# Interface substitutions in an antibody against a DUF3224 domain-containing protein

The target was a DUF3224 domain-containing protein: MDTTETITARFEVTGWDPEPLAGLDGDWVGAIVMRKRYTEGLVGESVAHFVSSGTEEGGRGYLAAERVTGALPDGRNGSFTVHHGALQHPDDPSAFGYIVPGTGTGDFAAFRGEARILHDERGPFFVLSLAG

Starting antibody Fv, numbered sequentially along each chain: VH: QVQLKQSGPGLVQPSQSLSITCTVSGFSLDDYAVHWVRQSPGKGLEWLGLIIYEGITFYSPAFISRLSISEDNSKSQVFFKMNSLQADDTAIYFCARTDVFRPYINMDYWGQGTSVTVSS VL: DIVMTQSQKFMSTTVGDRVSITCKASQNVNTFVAWYQQKPGQSPKLLIYSASNRYTGVPDRFTGSGSGTDFTLTISNMQSEDLADYFCQQGLSSRDRTFGGGTKLEIK

Co-folded model of the target and the binder:
Amino acid sequence: MDTTETITARFEVTGWDPEPLAGLDGDWVGAIVMRKRYTEGLVGESVAHFVSSGTEEGGRGYLAAERVTGALPDGRNGSFTVHHGALQHPDDPSAFGYIVPGTGTGDFAAFRGEARILHDERGPFFVLSLAG
Amino acid sequence: QVQLKQSGPGLVQPSQSLSITCTVSGFSLDDYAVHWVRQSPGKGLEWLGLIIYEGITFYSPAFISRLSISEDNSKSQVFFKMNSLQADDTAIYFCARTDVFRPYINMDYWGQGTSVTVSS
Amino acid sequence: DIVMTQSQKFMSTTVGDRVSITCKASQNVNTFVAWYQQKPGQSPKLLIYSASNRYTGVPDRFTGSGSGTDFTLTISNMQSEDLADYFCQQGLSSRDRTFGGGTKLEIK
């Protein structure tokens, strides 16, 4: 299936706060609430709930559910949910992300497709590859 | 062999800037945030701010107008700069690390401290 | 700011005794409290995180307890090397990390 639209959305991280996890035995996983402000390509904000694991010796990874609310330059506005995650291991880096189908509101009601966090010299950004 | 080594002690004139370098070894700045904390007899321990991967910074509201934290990951260095120092900024300044994936552990390794005196 | 209050600035004790140092938060900080030990001329050293978890290498005579607003660091079987300043610290958010004023442990 060909992707019909790509949105590049730059963001800044505006919050990074631990969150308690009920029923946890030990400390093999932690939770963080990350807040973002989108400044270019999509203007808005998001809240992301991360669960992450790591050890002092190596193996690190996260999963996140993120709710984005904002507007595009063309005037479309609404919200949608992204699931994304990554491994941060020197020998086995990987990453994934997708817009959760059916979670969009307003002009984003039909949003679905891939979502990836990339970086350049200006910092982090989402690339949303919308499927039709 | 986790270490955070800070630049040496400093004497600073009032209204001038303070710069401290924290050089880290035994861990990656991609995996650990670096905090700055100062300690003075009158105010005790005060958290100043932190930097995490990709240059994300958070500053205490009390210091945000005059504090800048940056890093050079290729050199394993974190840079602390505070402007407009006054006499009550006299303190020992520390850098300390926090695991980005387990931030609830808090600051598990600290630098040796940099004694800063602000006097005429 | 969330204020962390250690009401006792000094505590006198004897080697072998049980000592409890208290810390009260001005609002609910869940379990996001750490305890540090600091000896003269040294940097703080992490003892306890998440209110009750001992950091690696910390002797089991150090225990932490509490949640919400009331927290306690207990040292059982006090040793001479435990004579130090002790600080609690809350880490509820990325913008508001505050320390208690400290409790200095002294020999009677």

All structures and binding outcomes were computed predictions, not measurements.

## Round 1

Heavy-chain p.Ile52Ala + p.Phe101Leu accompanied light-chain p.Ser93Gly. Ile52 had touched target Trp16, Phe101 had rested against target Ser52, Ser53, Arg60, Gly61 and Gln88, and Ser93 had grazed target Asp17. Predicted affinity hardly moved, so the starting design remained the current lead. Leu101 kept Arg60 and a backbone hydrogen bond to Ser52, and Ala52 still reached Trp16, suggesting that the larger side chains were dispensable.

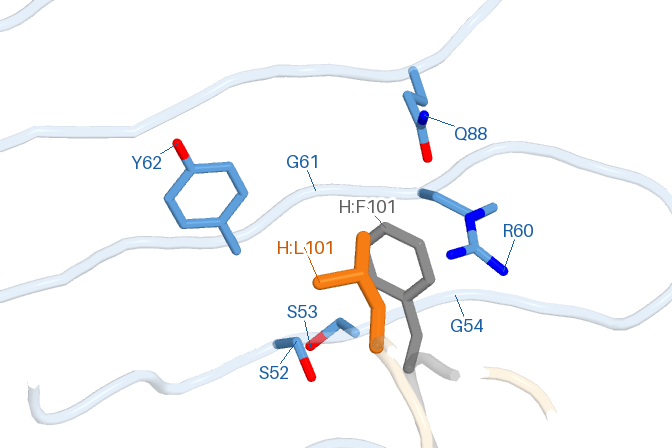
Heavy-chain p.Phe101Leu, old side chain gray and new orange, with target residues including Ser52, Arg60 and Gln88 in blue. These views use one predicted model apiece and draw its polar contacts as dashes; the text follows the consensus of the predictions, so the two can differ.

## Round 2

Heavy-chain p.Asp31Glu lengthened a salt-bridge partner of target Arg60, while light-chain p.Ser93Thr altered a marginal neighbour of target Asp17. The design ranked about level. Glu31 preserved the bridge and reached target Gln88, while Thr93 stayed peripheral, as befitted conservative substitutions.

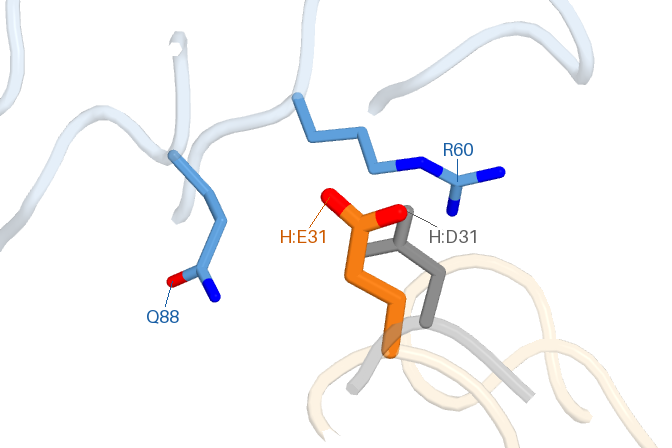
Heavy-chain p.Asp31Glu beside target Arg60 and Gln88.

## Round 3

Heavy-chain p.Arg97Lys + p.Arg102His joined light-chain p.Phe32Ile. Arg97 had paired with target Glu56, Arg102 had made only glancing contacts, and Phe32 had covered target Pro18, Glu19 and Pro20. Predicted binding held steady. Lys97 lost the salt bridge, but His102 hydrogen-bonded to the target backbone at Asp27 and Gly54, perhaps compensating. Ile32 retained both prolines.

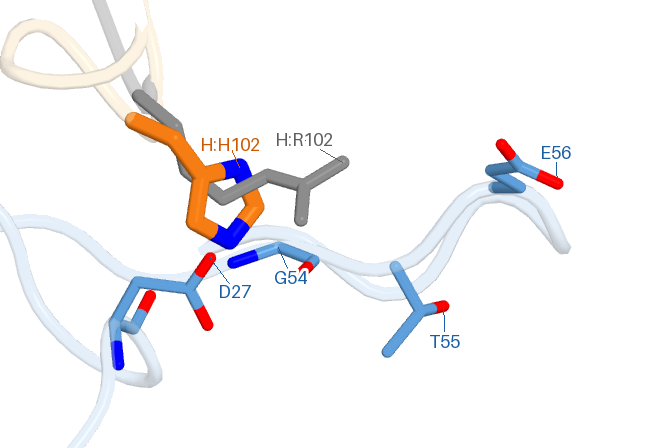
Heavy-chain p.Arg102His near target Asp27, Gly54 and Glu56.

## Round 4

Heavy-chain p.Arg102Lys + p.Pro103Trp came with light-chain p.Phe32Asp. Beside the loosely engaged Arg102, Pro103 had contacted target Trp16 and Ile32; Phe32 had covered the target prolines. Predicted affinity fell sharply. Trp103 kept its predecessor's partners and Lys102 remained marginal, but Asp32 made no stable contact. Placing a charge opposite nonpolar proline rings was a plausible cause, though not an isolated one.

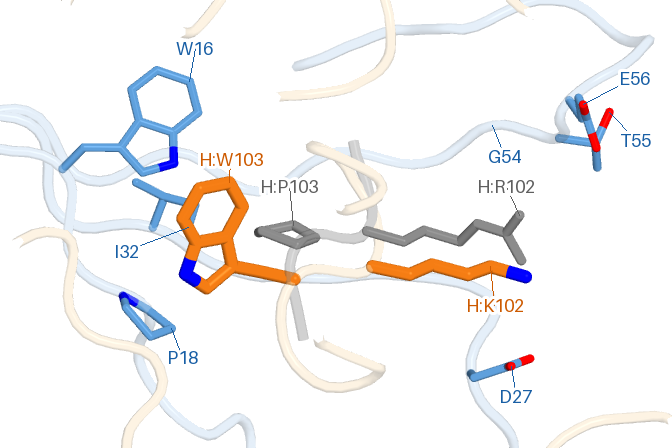
Heavy-chain p.Arg102Lys + p.Pro103Trp with target Trp16, Pro18, Asp27 and Ile32.

## Round 5

Heavy-chain p.Asp99Gln + p.Phe101Tyr + p.Ile105Thr replaced, respectively, a salt-bridge partner of target Arg60, a ring against that arginine, and a faint contact with target Asp27. The ranking was essentially unchanged. Gln99 lost the bridge, Tyr101 met target Gly54, Thr55 and Arg60, and Thr105 stayed peripheral. New hydrogen bonds elsewhere may have offset the loss.

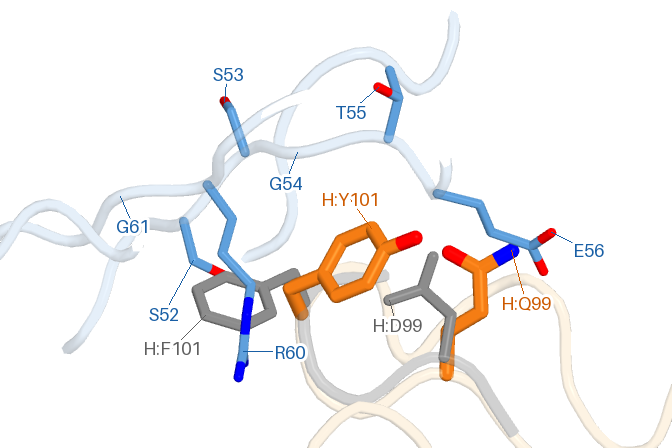
Heavy-chain p.Asp99Gln + p.Phe101Tyr with target Ser52, Gly54, Thr55 and Arg60.

## Round 6

Light-chain p.Asn30Asp + p.Leu92Ile changed an asparagine against target Pro20 and a leucine brushing target Asp17 and Pro18. The modelled interface neither improved nor deteriorated. Both replacements only skimmed those partners, suggesting that the original contacts contributed little.

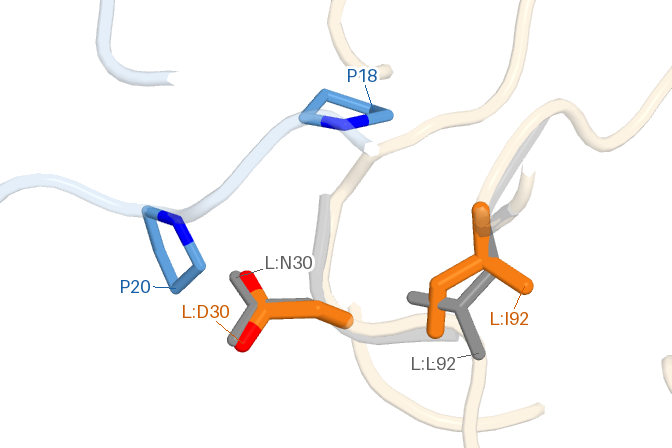
Light-chain p.Asn30Asp + p.Leu92Ile near target Pro18 and Pro20.

## Round 7

In heavy-chain p.Asp30Ser + p.Phe58Tyr, the aspartate had grazed target Gln88 and the phenylalanine had lain along the target strand from Val13 to Trp16. Expected affinity stayed similar. Ser30 disengaged, while Tyr58 exchanged packing for hydrogen bonds to the target backbone at Val13 and Thr14, apparently an even trade.

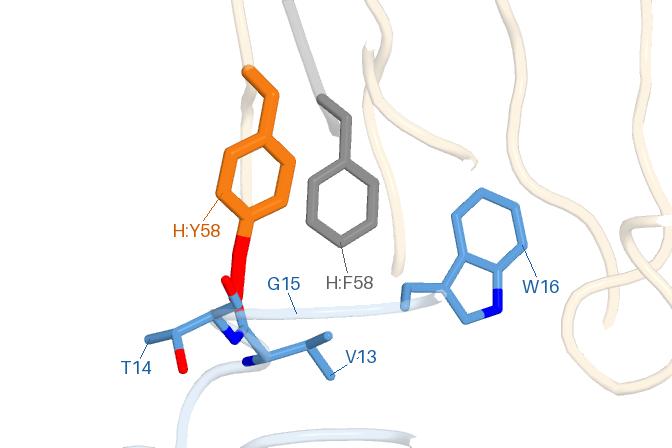
Heavy-chain p.Phe58Tyr with target Val13 through Trp16.

## Round 8

Heavy-chain p.Asp31Asn + p.Phe58Trp removed a charge paired with target Arg60 and enlarged the ring along the same strand. The design ranked alongside the current lead. Trp58 preserved the strand contacts, and Asn31 hydrogen-bonded to target Gln88, implying that this salt bridge was replaceable.

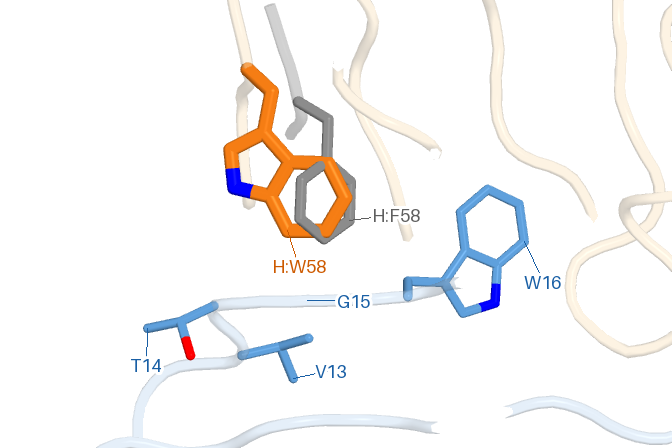
Heavy-chain p.Phe58Trp beside target Val13 through Trp16.

## Round 9

Heavy-chain p.Tyr53Ser + p.Tyr104Phe accompanied light-chain p.Ser94Met. Tyr53 had brushed target Met34, Tyr104 had hydrogen-bonded to the target Asp27 backbone, and Ser94 had bonded to target Asp17. Predicted binding changed little. Ser53 lost contact, but Phe104 lay against target Asp27, Val29 and Gly30, and Met94 formed a backbone hydrogen bond with target Trp16, possibly balancing the lost bonds.

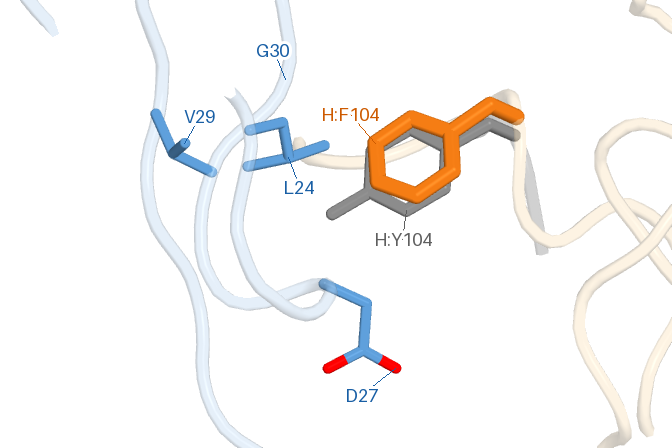
Heavy-chain p.Tyr104Phe with target Leu24, Asp27, Val29 and Gly30.

## Round 10

Heavy-chain p.Asp31Tyr + p.Pro103Arg joined light-chain p.Asn30Tyr. Asp31 had paired with target Arg60, Pro103 had touched target Trp16 and Ile32, and Asn30 had met target Pro20. Predicted affinity rose, and this design became the current lead.

Arg103 formed salt bridges with target Asp27 and Glu56, as did the neighbouring heavy-chain Arg102. Tyr31 leaned on Arg60 and hydrogen-bonded to the target Gln88 backbone, while Tyr30 kept Pro20. Positive charge facing the acidic loops offered a likely explanation, although no substitution was tested alone.

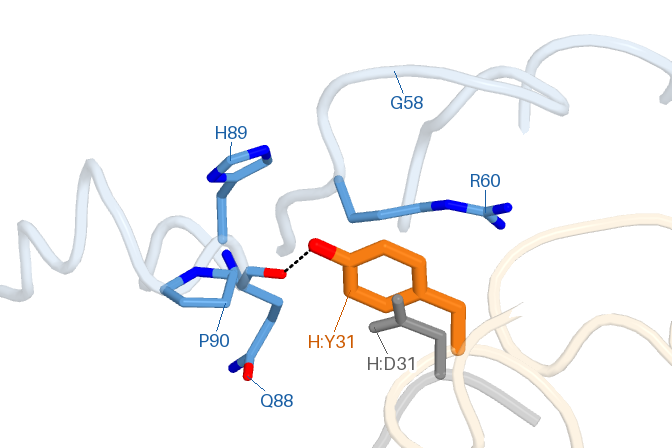
Heavy-chain p.Asp31Tyr near target Arg60, Gln88 and Pro90.

## Round 11

Heavy-chain p.Asp99Ser and light-chain p.Tyr49Phe altered a salt-bridge partner of target Arg60 and a framework residue hydrogen-bonded to target Asp27. The pair was predicted to diminish binding. Both polar interactions disappeared, although Phe49 still touched Asp27. Because losing the Asp99 bridge had been tolerated in round 5, the missing hydroxyl was the stronger suspect.

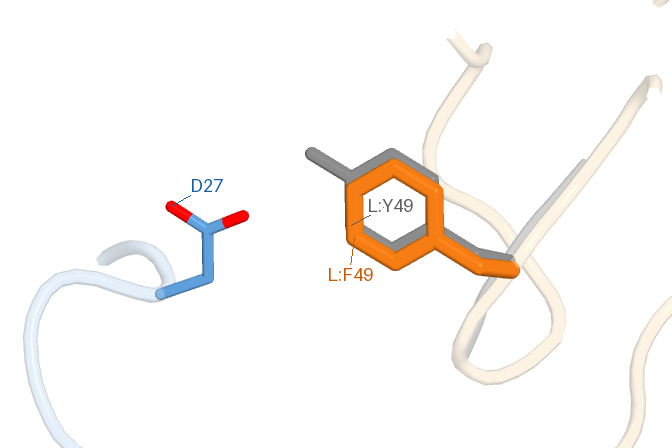
Light-chain p.Tyr49Phe beside target Asp27.

## Round 12

Heavy-chain p.Arg102Trp came with light-chain p.Phe32Asn. Arg102 had bridged to target Asp27 and Glu56, and Phe32 had spanned target Pro18 to Pro20. The modelled interface deteriorated greatly. Trp102 packed broadly, including against target Trp28 and Val29, but could not form salt bridges, and Asn32 scarcely reached Pro18. As in round 4, a polar residue at light-chain position 32 probably hurt, and the lost charge may have added to the cost.

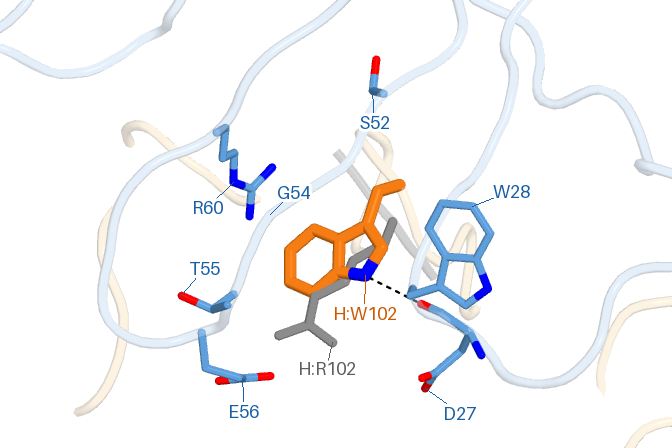
Heavy-chain p.Arg102Trp with target Asp27, Trp28, Glu56 and Arg60.

## Round 13

Heavy-chain p.Ile52Leu + p.Phe101Tyr changed the isoleucine against target Trp16 and the ring contacting target Ser52, Arg60, Gly61 and Gln88. The design ranked better and was carried forward as the current lead.

Leu52 retained Trp16, and Tyr101 kept Arg60 and the backbone bond to Ser52. Heavy-chain Tyr53 gained a hydrogen bond to Trp16, while heavy-chain Asp99 lost its salt bridge. A better fit around Trp16 was possible, but the mixed gains and losses did not clearly explain the result.

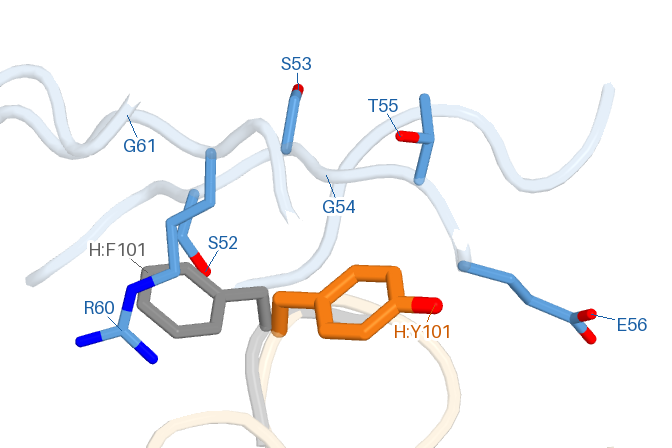
Heavy-chain p.Phe101Tyr near target Ser52, Arg60 and Gly61.

## Round 14

In heavy-chain p.Tyr31Asp + p.Arg102Phe, the tyrosine had touched target Arg60 and Gln88, while the arginine had paired with target Asp27 and bonded to the target backbone there and at Gly54. The variant was inferior by the score. Asp31 kept only Arg60, and Phe102 met target Val29, Gly54 and Thr55 without polar bonds. Packing seemingly could not replace arginine's interactions, though the reversion at position 31 may also have mattered.

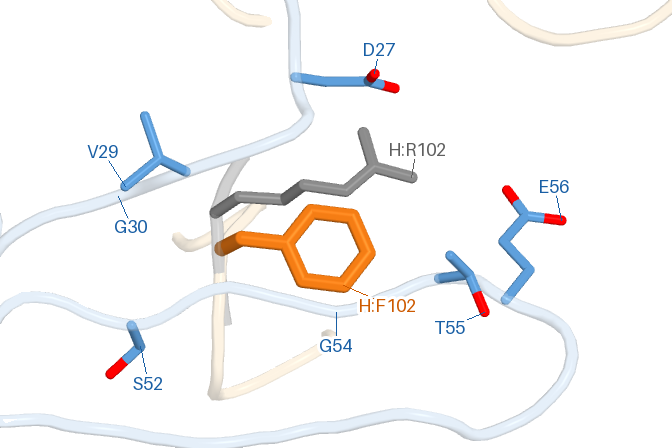
Heavy-chain p.Arg102Phe with target Asp27, Val29, Gly54 and Thr55.

## Round 15

Heavy-chain p.Glu54Phe replaced a hydrogen-bond partner of target His119, and light-chain p.Tyr30Phe trimmed the side chain against target Pro20. Predicted affinity was about the same, and neither substitution was kept. Each phenylalanine stayed against its partner, suggesting that the polar groups were not essential.

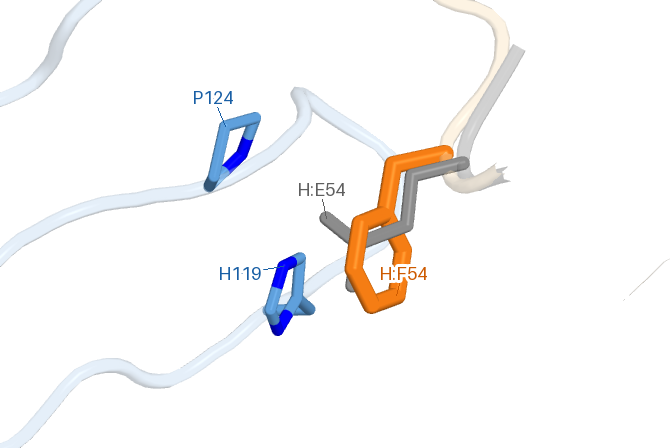
Heavy-chain p.Glu54Phe beside target His119 and Pro124.

## The final design and the target's preferences

The best design came from round 13 and carried heavy-chain p.Asp31Tyr + p.Ile52Leu + p.Phe101Tyr + p.Pro103Arg with light-chain p.Asn30Tyr. It ranked above the start, and its interface was confidently predicted.

Final sequence: VH: QVQLKQSGPGLVQPSQSLSITCTVSGFSLDYYAVHWVRQSPGKGLEWLGLILYEGITFYSPAFISRLSISEDNSKSQVFFKMNSLQADDTAIYFCARTDVYRRYINMDYWGQGTSVTVSS VL: DIVMTQSQKFMSTTVGDRVSITCKASQNVYTFVAWYQQKPGQSPKLLIYSASNRYTGVPDRFTGSGSGTDFTLTISNMQSEDLADYFCQQGLSSRDRTFGGGTKLEIK

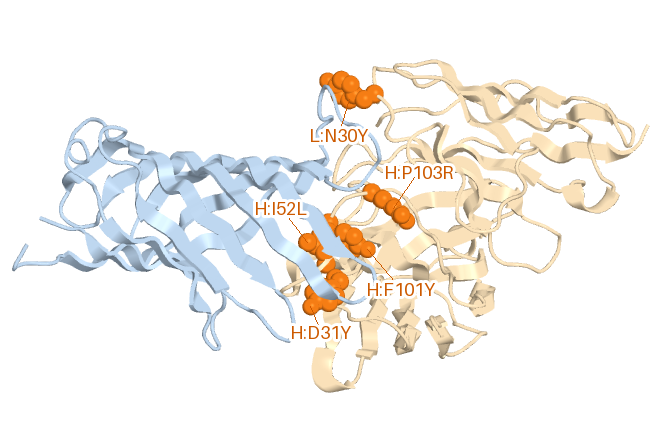
The final complex, with the target pale blue, the binder pale orange and the substituted side chains as orange spheres.

The predictions favored a binder matched to both acidic and nonpolar surfaces, although grouped substitutions left each position's role an inference. Near target Asp27 and Glu56, they favored arginines at heavy-chain 102 and 103, supported by the hydroxyl of light-chain Tyr49. The target strand from Val13 to Trp16 was covered by hydrophobic heavy-chain Leu52, Ile56, Phe58 and Val100, joined by Tyr104. Target Arg60 accepted tyrosines at heavy-chain 31 and 101 without needing a salt bridge.

Target Pro18 and Pro20 appeared to need a hydrophobic side chain at light-chain 32, either phenylalanine or isoleucine. The predictions argued most strongly against aspartate or asparagine there, and more tentatively against removing the light-chain Tyr49 hydroxyl or exchanging heavy-chain Arg102 for phenylalanine or tryptophan.